The target is the mRNA interferase HicA from Sphingobacteriaceae.

Target sequence: MRSFTPKEIIAVLLANGFVLTRSKGSHQIFANAEKGLKTVVPMHHKDLKKGTLHSILKQADIDPDTL

Starting nanobody, numbered sequentially rather than by an antibody scheme: EVQLLESGGGLVQAGDSLRLSCAASGRTFSRFTMGWFRQAPGKEREFVAAISRSGGSTYYADSVKGRFTISRDNAKNTVYLQMNSLKPEDTAIYYCAAAYAATPSGVRIEEAYIYWGQGTQVTVSS

Folding the sequences together gives this model.
């Protein structure tokens, strides 16, 4: 899995039925109402750290091997 | 890490057919939902068609349903747009784009697509 910026991970979330529901400080909260899932994207980094990226994807139920 | 190159555009007459191709290079093409978007002069870019990673699901804008067919050949890393019964209103630059795995609503969202081609011009004269 390559490095992703917040903008790029937001594109992945949008593609998977997530929408922006709330901003809290430098974080954006995305939710998929159909699946009952939410995840949080920090907006103050160029590339997301690998651990942060994996946490975002796990909370969104997105298999990192598909990226 | 993926590069997309459209081809097959040109000048045709109303009622003609045209087939666009989009060749992908780089990482695994089969991981991507592929879409076609178009932009007419002075208008915003709009969704045309999309196809799932396997090709099992296809999606179309209402304005092109029944006239356009999207398909893909994963062995050749290529997606196609067959455009039949062309109208002057179809005149636009057509862009190929790639997104990771997408839902039916997600495939229509321009911002969900990470990789974009340079576009190919289609002009339909009356």
């Amino acid at each position: 899995m390559r490095s992703f910026t917040p903008k790029e991970i937001i594109a992945v979330l949008l593609a998977n039925g997530f929408v922006l529901t709330r901003s809290k400080g430098s974080h954006q909260i995305f939710a998929n109402a159909e699946k009952g899932l939410k995840t949080v994207v920090p907006m103050h980094h160029k590339d997301l750290k690998k651990g942060t990226l994996h946490s975002i994807l796990k909370q969104a139920d997105i298999d990192p091997d598909t990226l | 890490e993926v590069q997309l190159l459209e081809s097959g555009g040109g000048l045709v007459q109303a009622g003609d057919s045209l087939r666009l191709s989009c060749a992908a290079s780089g990482r695994t093409f089969s991981r991507f939902t592929m879409g076609w978007f178009r932009q007419a002069p002075g208008k915003e870019r709009e969704f045309v068609a999309a196809i799932s990673r396997s090709g099992g699901s296809t999606y179309y804008a209402d304005s092109v349903k029944g006239r356009f067919t999207i398909s893909r050949d994963n062995a050749k890393n290529t997606v196609y747009l067959q455009m039949n019964s062309l109208k002057p209103e179809d005149t636009a630059i057509y862009y190929c784009a790639a997104a990771y795995a997408a839902t039916p609503s997600g495939v229509r969202i321009e911002e969900a697509y990470i990789y974009w081609g340079q576009g190919t011009q289609v002009t339909v004269s009356s």

All structures and binding outcomes here were computed, and only experiments could confirm them.

The first step made three edits in the nanobody's third binding loop, CDR3: tyrosine 100 to histidine, alanine 101 to arginine and tyrosine 115 to serine. The starting design had no dependable position on HicA, so the old residues had no known partners. The variant ranked worse. It had traded two large aromatic side chains for more polar ones and added a positive charge, but its placement was also uncertain, and no contact explained the result.

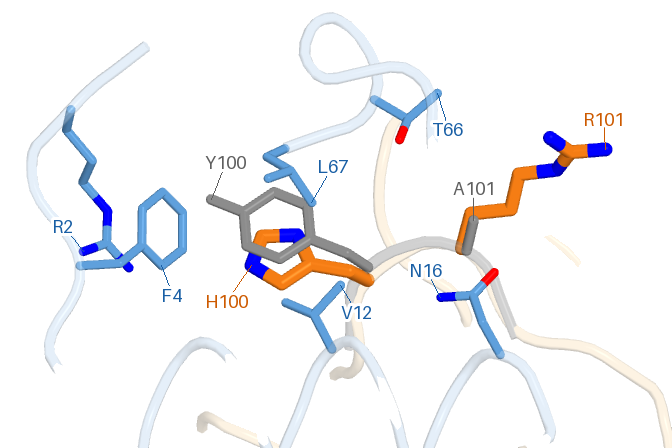
Tyrosine 100 to histidine and alanine 101 to arginine near target Arg2, Phe4, Val12 and Asn16, with old side chains gray, new ones orange and target residues blue. The close-ups each come from a single predicted structure, whose polar contacts are dashed; the discussion ignores those that don't recur across predictions.

The next step returned to the starting design and changed arginine 31 to leucine in CDR1, with alanine 101 to valine and tyrosine 115 to phenylalanine in CDR3. None of the three had an established contact. The result was a poorer predicted binder. Each edit made the loops more hydrophobic, yet no convincing binding arrangement emerged.

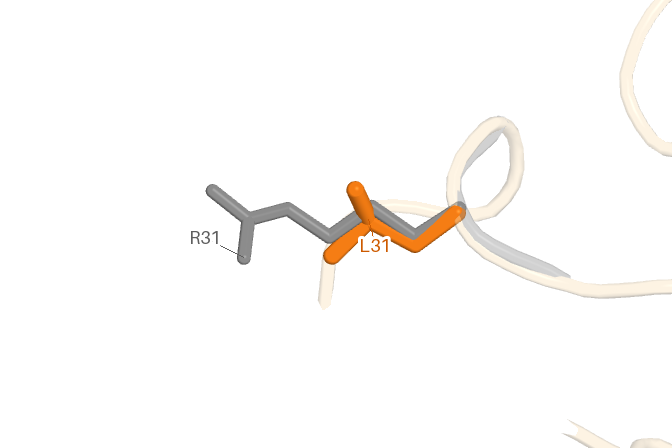
Arginine 31 to leucine, with the old binder overlaid on the new pose and no target residue near enough to draw.

Threonine 103 to valine and alanine 112 to leucine followed, at two CDR3 positions whose partners were likewise unknown. This design ranked worse. Valine kept threonine's branched shape without its hydroxyl and leucine added bulk, but with the complex unresolved, neither could be blamed individually.

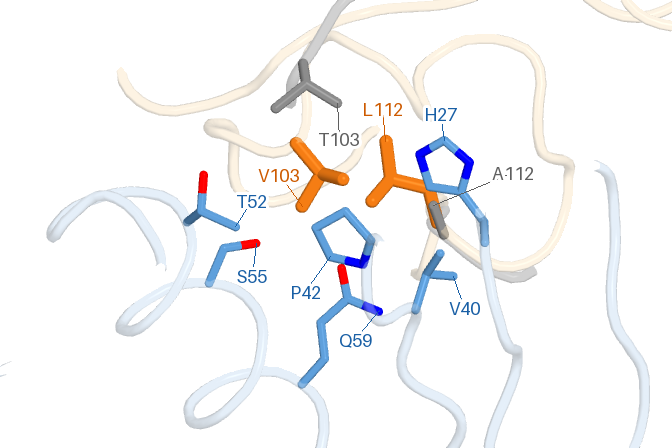
Threonine 103 to valine and alanine 112 to leucine, with the old binder overlaid on the new pose, near target His27, Val40, Pro42 and Thr52.

The fourth step changed isoleucine 114 to methionine, at a CDR3 position with no defined contact. The single edit gave a poorer predicted binder. A longer, more flexible hydrophobic side chain did not settle the nanobody on the target, and the reason for the decline was unclear.

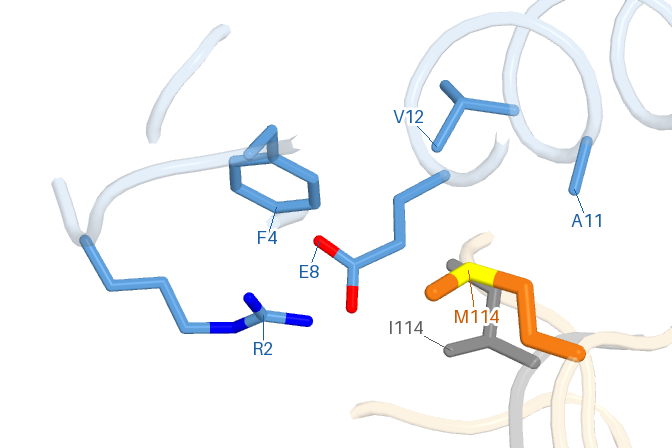
Isoleucine 114 to methionine near target Arg2, Phe4, Glu8, Ala11 and Val12.

Alanine 101 to leucine, glycine 106 to serine and tyrosine 115 to glutamine were then combined in CDR3, where none of the original residues could be matched to the target. The combination ranked worse and had no trustworthy contacts. Replacing glycine restricts a backbone's freedom, but that effect could not be separated from the other edits.

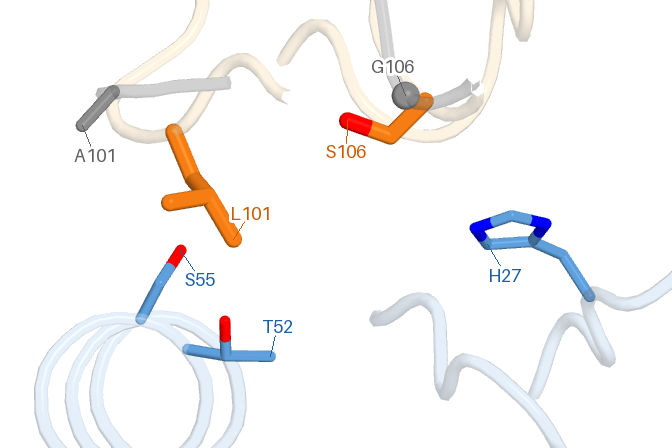
Alanine 101 to leucine and glycine 106 to serine, with the old binder overlaid on the new pose, near target His27, Thr52 and Ser55.

The sixth step changed tyrosine 100 to tryptophan, isoleucine 109 to leucine and glutamate 110 to alanine, again at CDR3 positions without known partners. Against the starting design, it ranked worse. A larger ring, a shifted branch point and a lost negative charge arrived together, and no reliable interface was available to tell their effects apart.

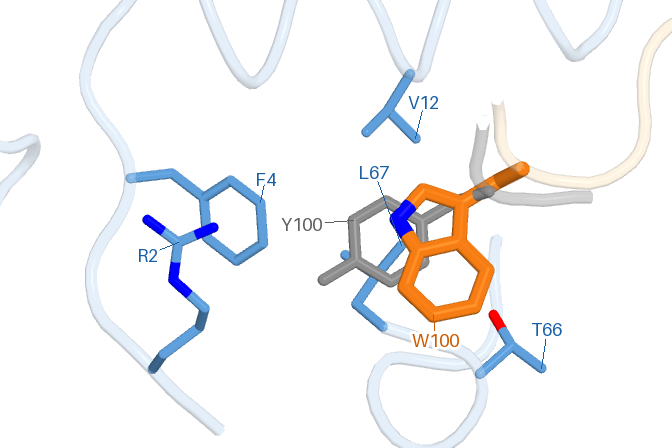
Tyrosine 100 to tryptophan near target Arg2, Phe4, Val12, Thr66 and Leu67.

Tyrosine 115 to glutamine was next tried alone, with the tyrosine's role still undefined. The variant was a poorer predicted binder and its position remained uncertain. Glutamine can form hydrogen bonds, so the isolated edit suggested that polarity alone could not replace the tyrosine's ring and hydroxyl.

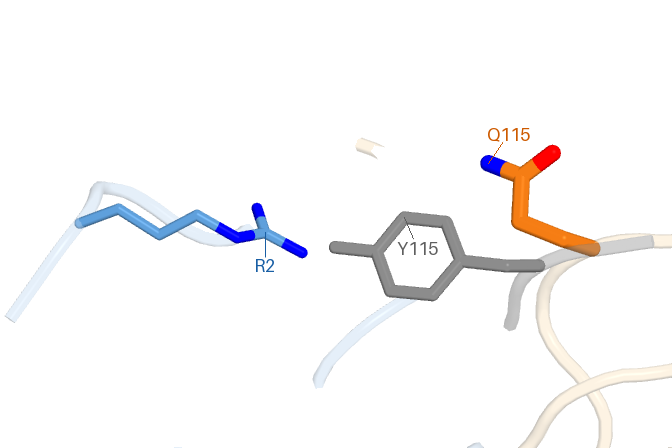
Tyrosine 115 to glutamine near target Arg2.

The eighth step paired arginine 31 to lysine in CDR1 with tyrosine 100 to tryptophan in CDR3, neither old residue having an assignable contact. The pair ranked worse. One edit preserved a positive charge and the other an aromatic ring, but both altered shape and hydrogen bonding. No dependable contacts showed which mattered.

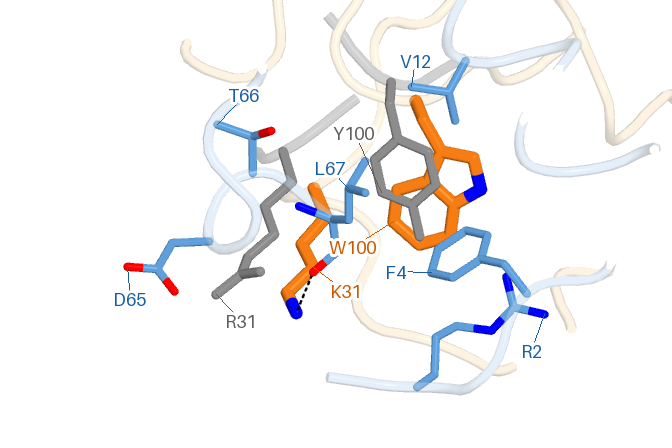
Tyrosine 100 to tryptophan and arginine 31 to lysine near target Arg2, Phe4, Val12, Asp65 and Leu67.

Tyrosine 100 to methionine came next, together with alanine 112 to histidine. What the old CDR3 residues touched was unknown. A poorer predicted binder resulted, still without a settled orientation. Either losing the ring at position 100 or introducing one at position 112 could have been responsible.

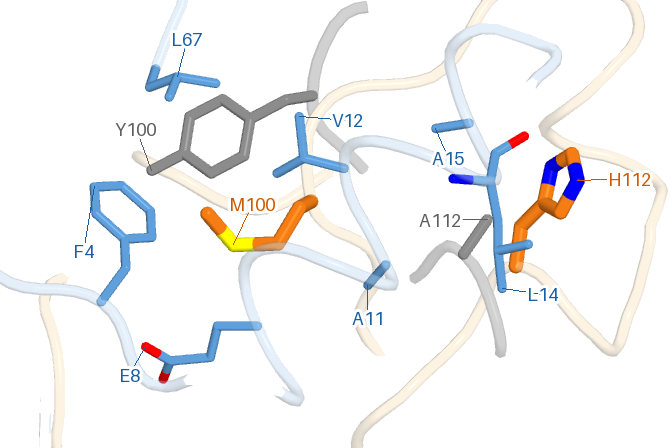
Tyrosine 100 to methionine and alanine 112 to histidine near target Phe4, Val12, Leu14, Ala15 and Leu67.

The tenth step isolated alanine 101 to leucine, at a CDR3 position with no identified partner. It ranked worse, and no credible contact appeared. Arginine, valine and leucine had now all featured here in lower-ranking designs, although only leucine had been tested alone.

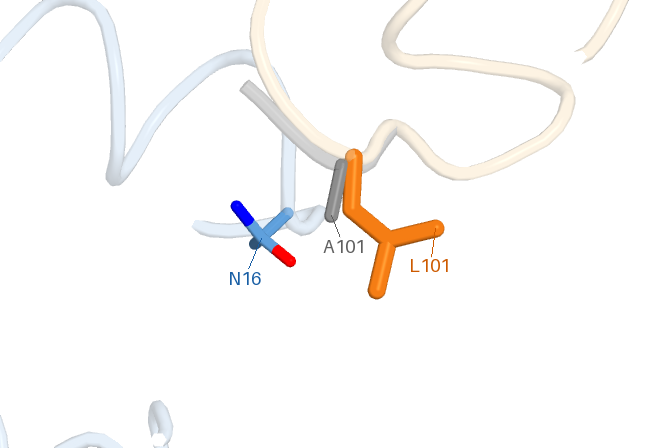
Alanine 101 to leucine near target Asn16.

Tyrosine 100 to aspartate, glutamate 111 to leucine and tyrosine 115 to serine were then applied to CDR3, whose contacts remained undetermined. This design was a poorer predicted binder. It moved a negative charge along the loop and removed two aromatic rings, but its uncertain placement prevented a structural explanation.

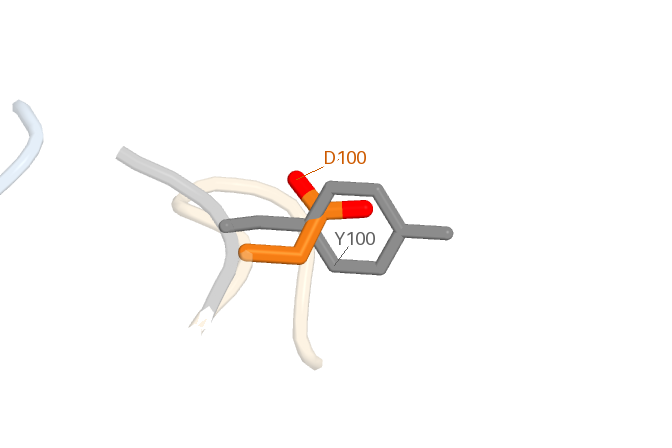
Tyrosine 100 to aspartate, with the old binder overlaid on the new pose and no target residue within drawing distance.

The twelfth step changed tyrosine 100 to proline, glycine 106 to lysine and glutamate 111 to proline, all CDR3 residues without established partners. The variant ranked worse, leaving the starting nanobody as the best design so far. Two prolines and the loss of a glycine may have constrained the loop unfavorably, though no reliable complex supported that inference.

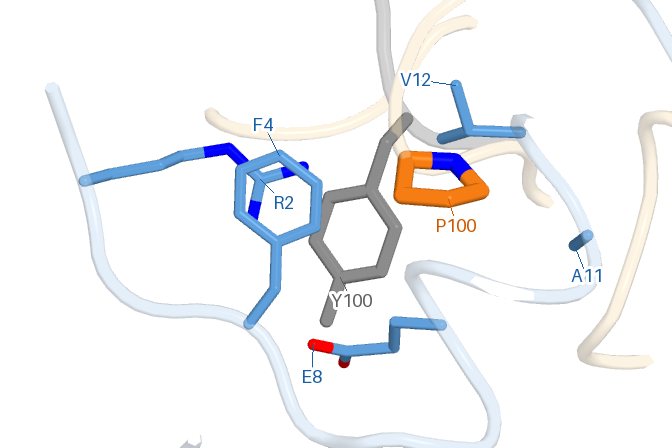
Tyrosine 100 to proline, with the old binder overlaid on the new pose, near target Arg2, Phe4, Glu8 and Val12.

Arginine 53 to glutamine in CDR2 was then paired with isoleucine 114 to valine in CDR3. Neither old residue had a defined contact. The design ranked better, and both edits were carried forward. The nanobody now took up a recognizable position, in which its Val114 grazed target Arg2, Glu8 and Ala11, while its Gln53 made no consistent contact. The shorter valine may have fitted against the target's first helix more easily, which would agree with the poorer showing of the longer methionine. Removing a positive charge may also have helped against a target rich in lysine. The step did not separate these possibilities.

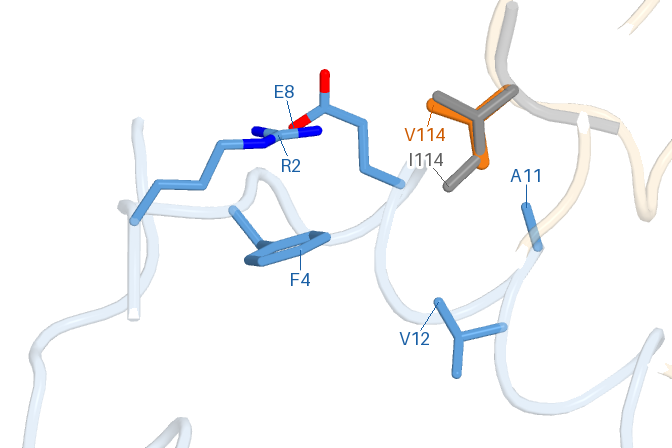
Isoleucine 114 to valine near target Arg2, Phe4, Glu8, Ala11 and Val12.

The fourteenth step changed glycine 106 to proline, alanine 112 to glycine and tyrosine 115 to phenylalanine in CDR3. In the best design so far, Gly106 brushed target Leu14 and Ala15, Ala112 rested against the same pair, and Tyr115 formed a hydrogen bond with target Arg2. The variant was a much poorer predicted binder, and its placement became unreliable. Proline restricted a previously flexible backbone, glycine removed a methyl group suited to the hydrophobic helix surface, and phenylalanine lacked the hydroxyl likely to have engaged the arginine. Any of these could have contributed.

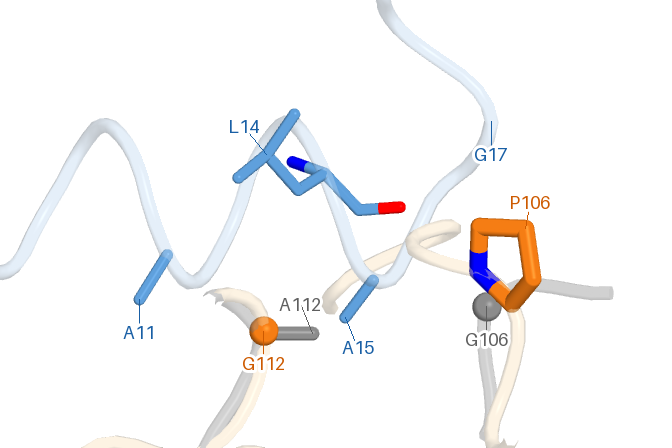
Alanine 112 to glycine and glycine 106 to proline, with the variant overlaid on the earlier design's pose, near target Ala11, Leu14, Ala15 and Gly17.

Next came phenylalanine 32 to leucine in CDR1, with tyrosine 100 to tryptophan and glutamate 110 to alanine in CDR3. Phe32 and Glu110 had no persistent target contact, whereas Tyr100 hydrogen-bonded to target Arg2 and lay against target Phe4, Val12 and Leu67. This combination ranked far worse and lost its defined position on HicA. Tryptophan was the natural suspect, since its larger ring might have fitted that hydrophobic patch badly and it lacked tyrosine's hydroxyl, but the edit had not been isolated.

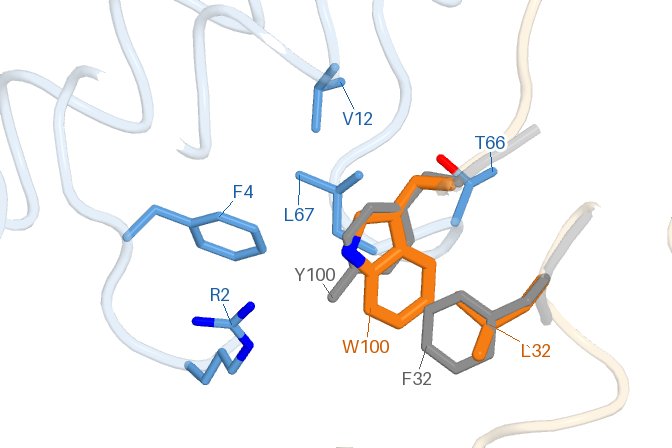
Tyrosine 100 to tryptophan and phenylalanine 32 to leucine, with the variant overlaid on the earlier design's pose, near target Arg2, Phe4, Val12 and Leu67.

The sixteenth step made only the edit glutamate 110 to alanine, at a CDR3 residue that did not regularly touch the target. The result was a much better predicted binder, and the edit was kept. Ala110 made no lasting contact either, and two hydrogen bonds disappeared: one from binder Arg31 to the backbone of target Asp65, and one between the backbone of binder Ala101 and target Asn16. The contacts therefore did not explain the gain, which may have come from a change in the loop's preferred shape or its charge. Both earlier variants containing Ala110 had also carried Trp100, strengthening the suspicion that tryptophan had masked a useful edit.

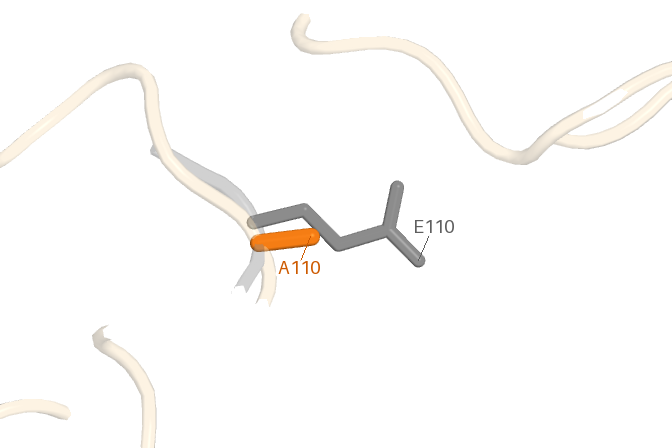
Glutamate 110 to alanine, with no target residue close enough to be shown.

Phenylalanine 32 to leucine and threonine 33 to valine in CDR1 were then combined with alanine 101 to proline in CDR3. The two CDR1 residues had no regular partners, and Ala101 only skimmed target Ala15 and Asn16. The design ranked better, and all three edits were retained. Pro101 now sat against target Thr66, and binder Arg31 regained its hydrogen bond to the backbone of target Asp65. Leu32 and Val33 made no sustained contact. Proline's compact ring may have steadied the loop and supplied packing where longer side chains had not helped, while the CDR1 edits may have repositioned Arg31. The credit belonged to the group.

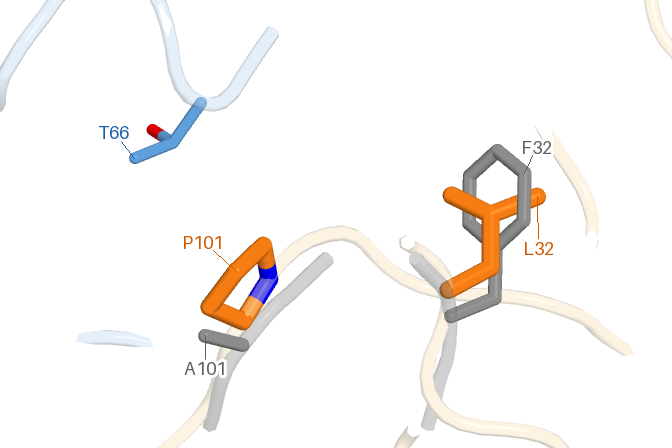
Alanine 101 to proline and phenylalanine 32 to leucine, with target Thr66 shown.

The eighteenth step changed arginine 108 to tyrosine, at a CDR3 position with no consistent target contact. The variant ranked far worse. Tyr108 did not engage the target either, so the contacts offered no explanation. The arginine may have supported the loop's shape or the nanobody's charge balance.

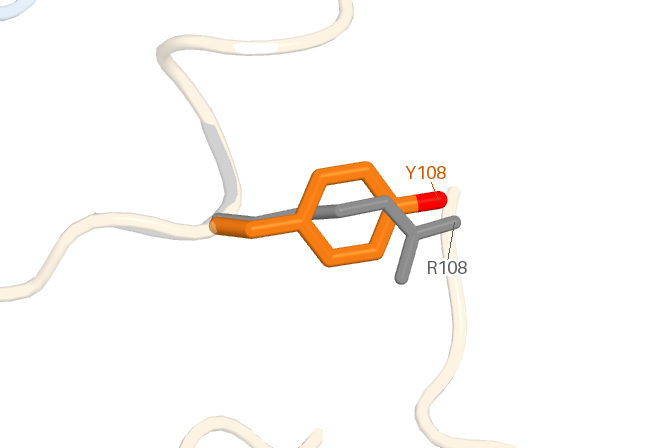
Arginine 108 to tyrosine, with no target residue near enough to appear.

The best design overall came from the seventeenth step. It carried Leu32, Val33, Gln53, Pro101, Ala110 and Val114, had a confidently modelled interface, and ranked far better than the starting nanobody.

Final sequence: EVQLLESGGGLVQAGDSLRLSCAASGRTFSRLVMGWFRQAPGKEREFVAAISQSGGSTYYADSVKGRFTISRDNAKNTVYLQMNSLKPEDTAIYYCAAAYPATPSGVRIAEAYVYWGQGTQVTVSS

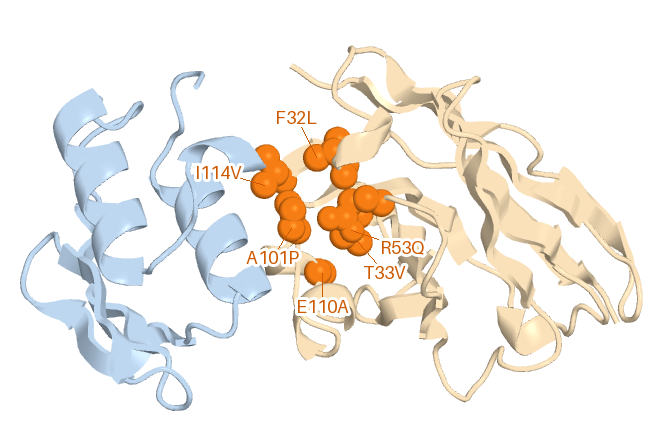
The whole final complex, with the target pale blue, the binder pale orange and side chains that differ from the start shown as orange spheres.

The predictions favored a binder whose CDR3 covered HicA's first helix and the nearby ends of its chain. Binder Tyr100 supplied an aromatic ring for the hydrophobic patch of target Phe4, Val12 and Leu67. Compact side chains lay around it: binder Pro101 against target Thr66, Ala102 against Ala15, Ala112 against Leu14 and Ala15, and Val114 against Glu8. Hydrogen bonds completed the fit. Binder Thr103 bonded to the backbone of target Ala15 through both its own backbone and its side chain, while resting on target Asn16. Binder Tyr115 engaged target Arg2, and binder Arg31 reached the backbone of target Asp65, although one large gain had occurred despite the loss of that bond.

The predictions thus favored keeping tyrosine at positions 100 and 115, threonine at 103 and small nonpolar residues along the helix. They disfavored leucine at 101, methionine at 114 and glutamine at 115, each tested alone in the starting design. Every variant replacing Tyr100, Gly106 or Ala112 also ranked worse, though always with other edits present. Away from the direct contacts, the predictions strongly favored alanine over glutamate at position 110 and arginine over tyrosine at position 108.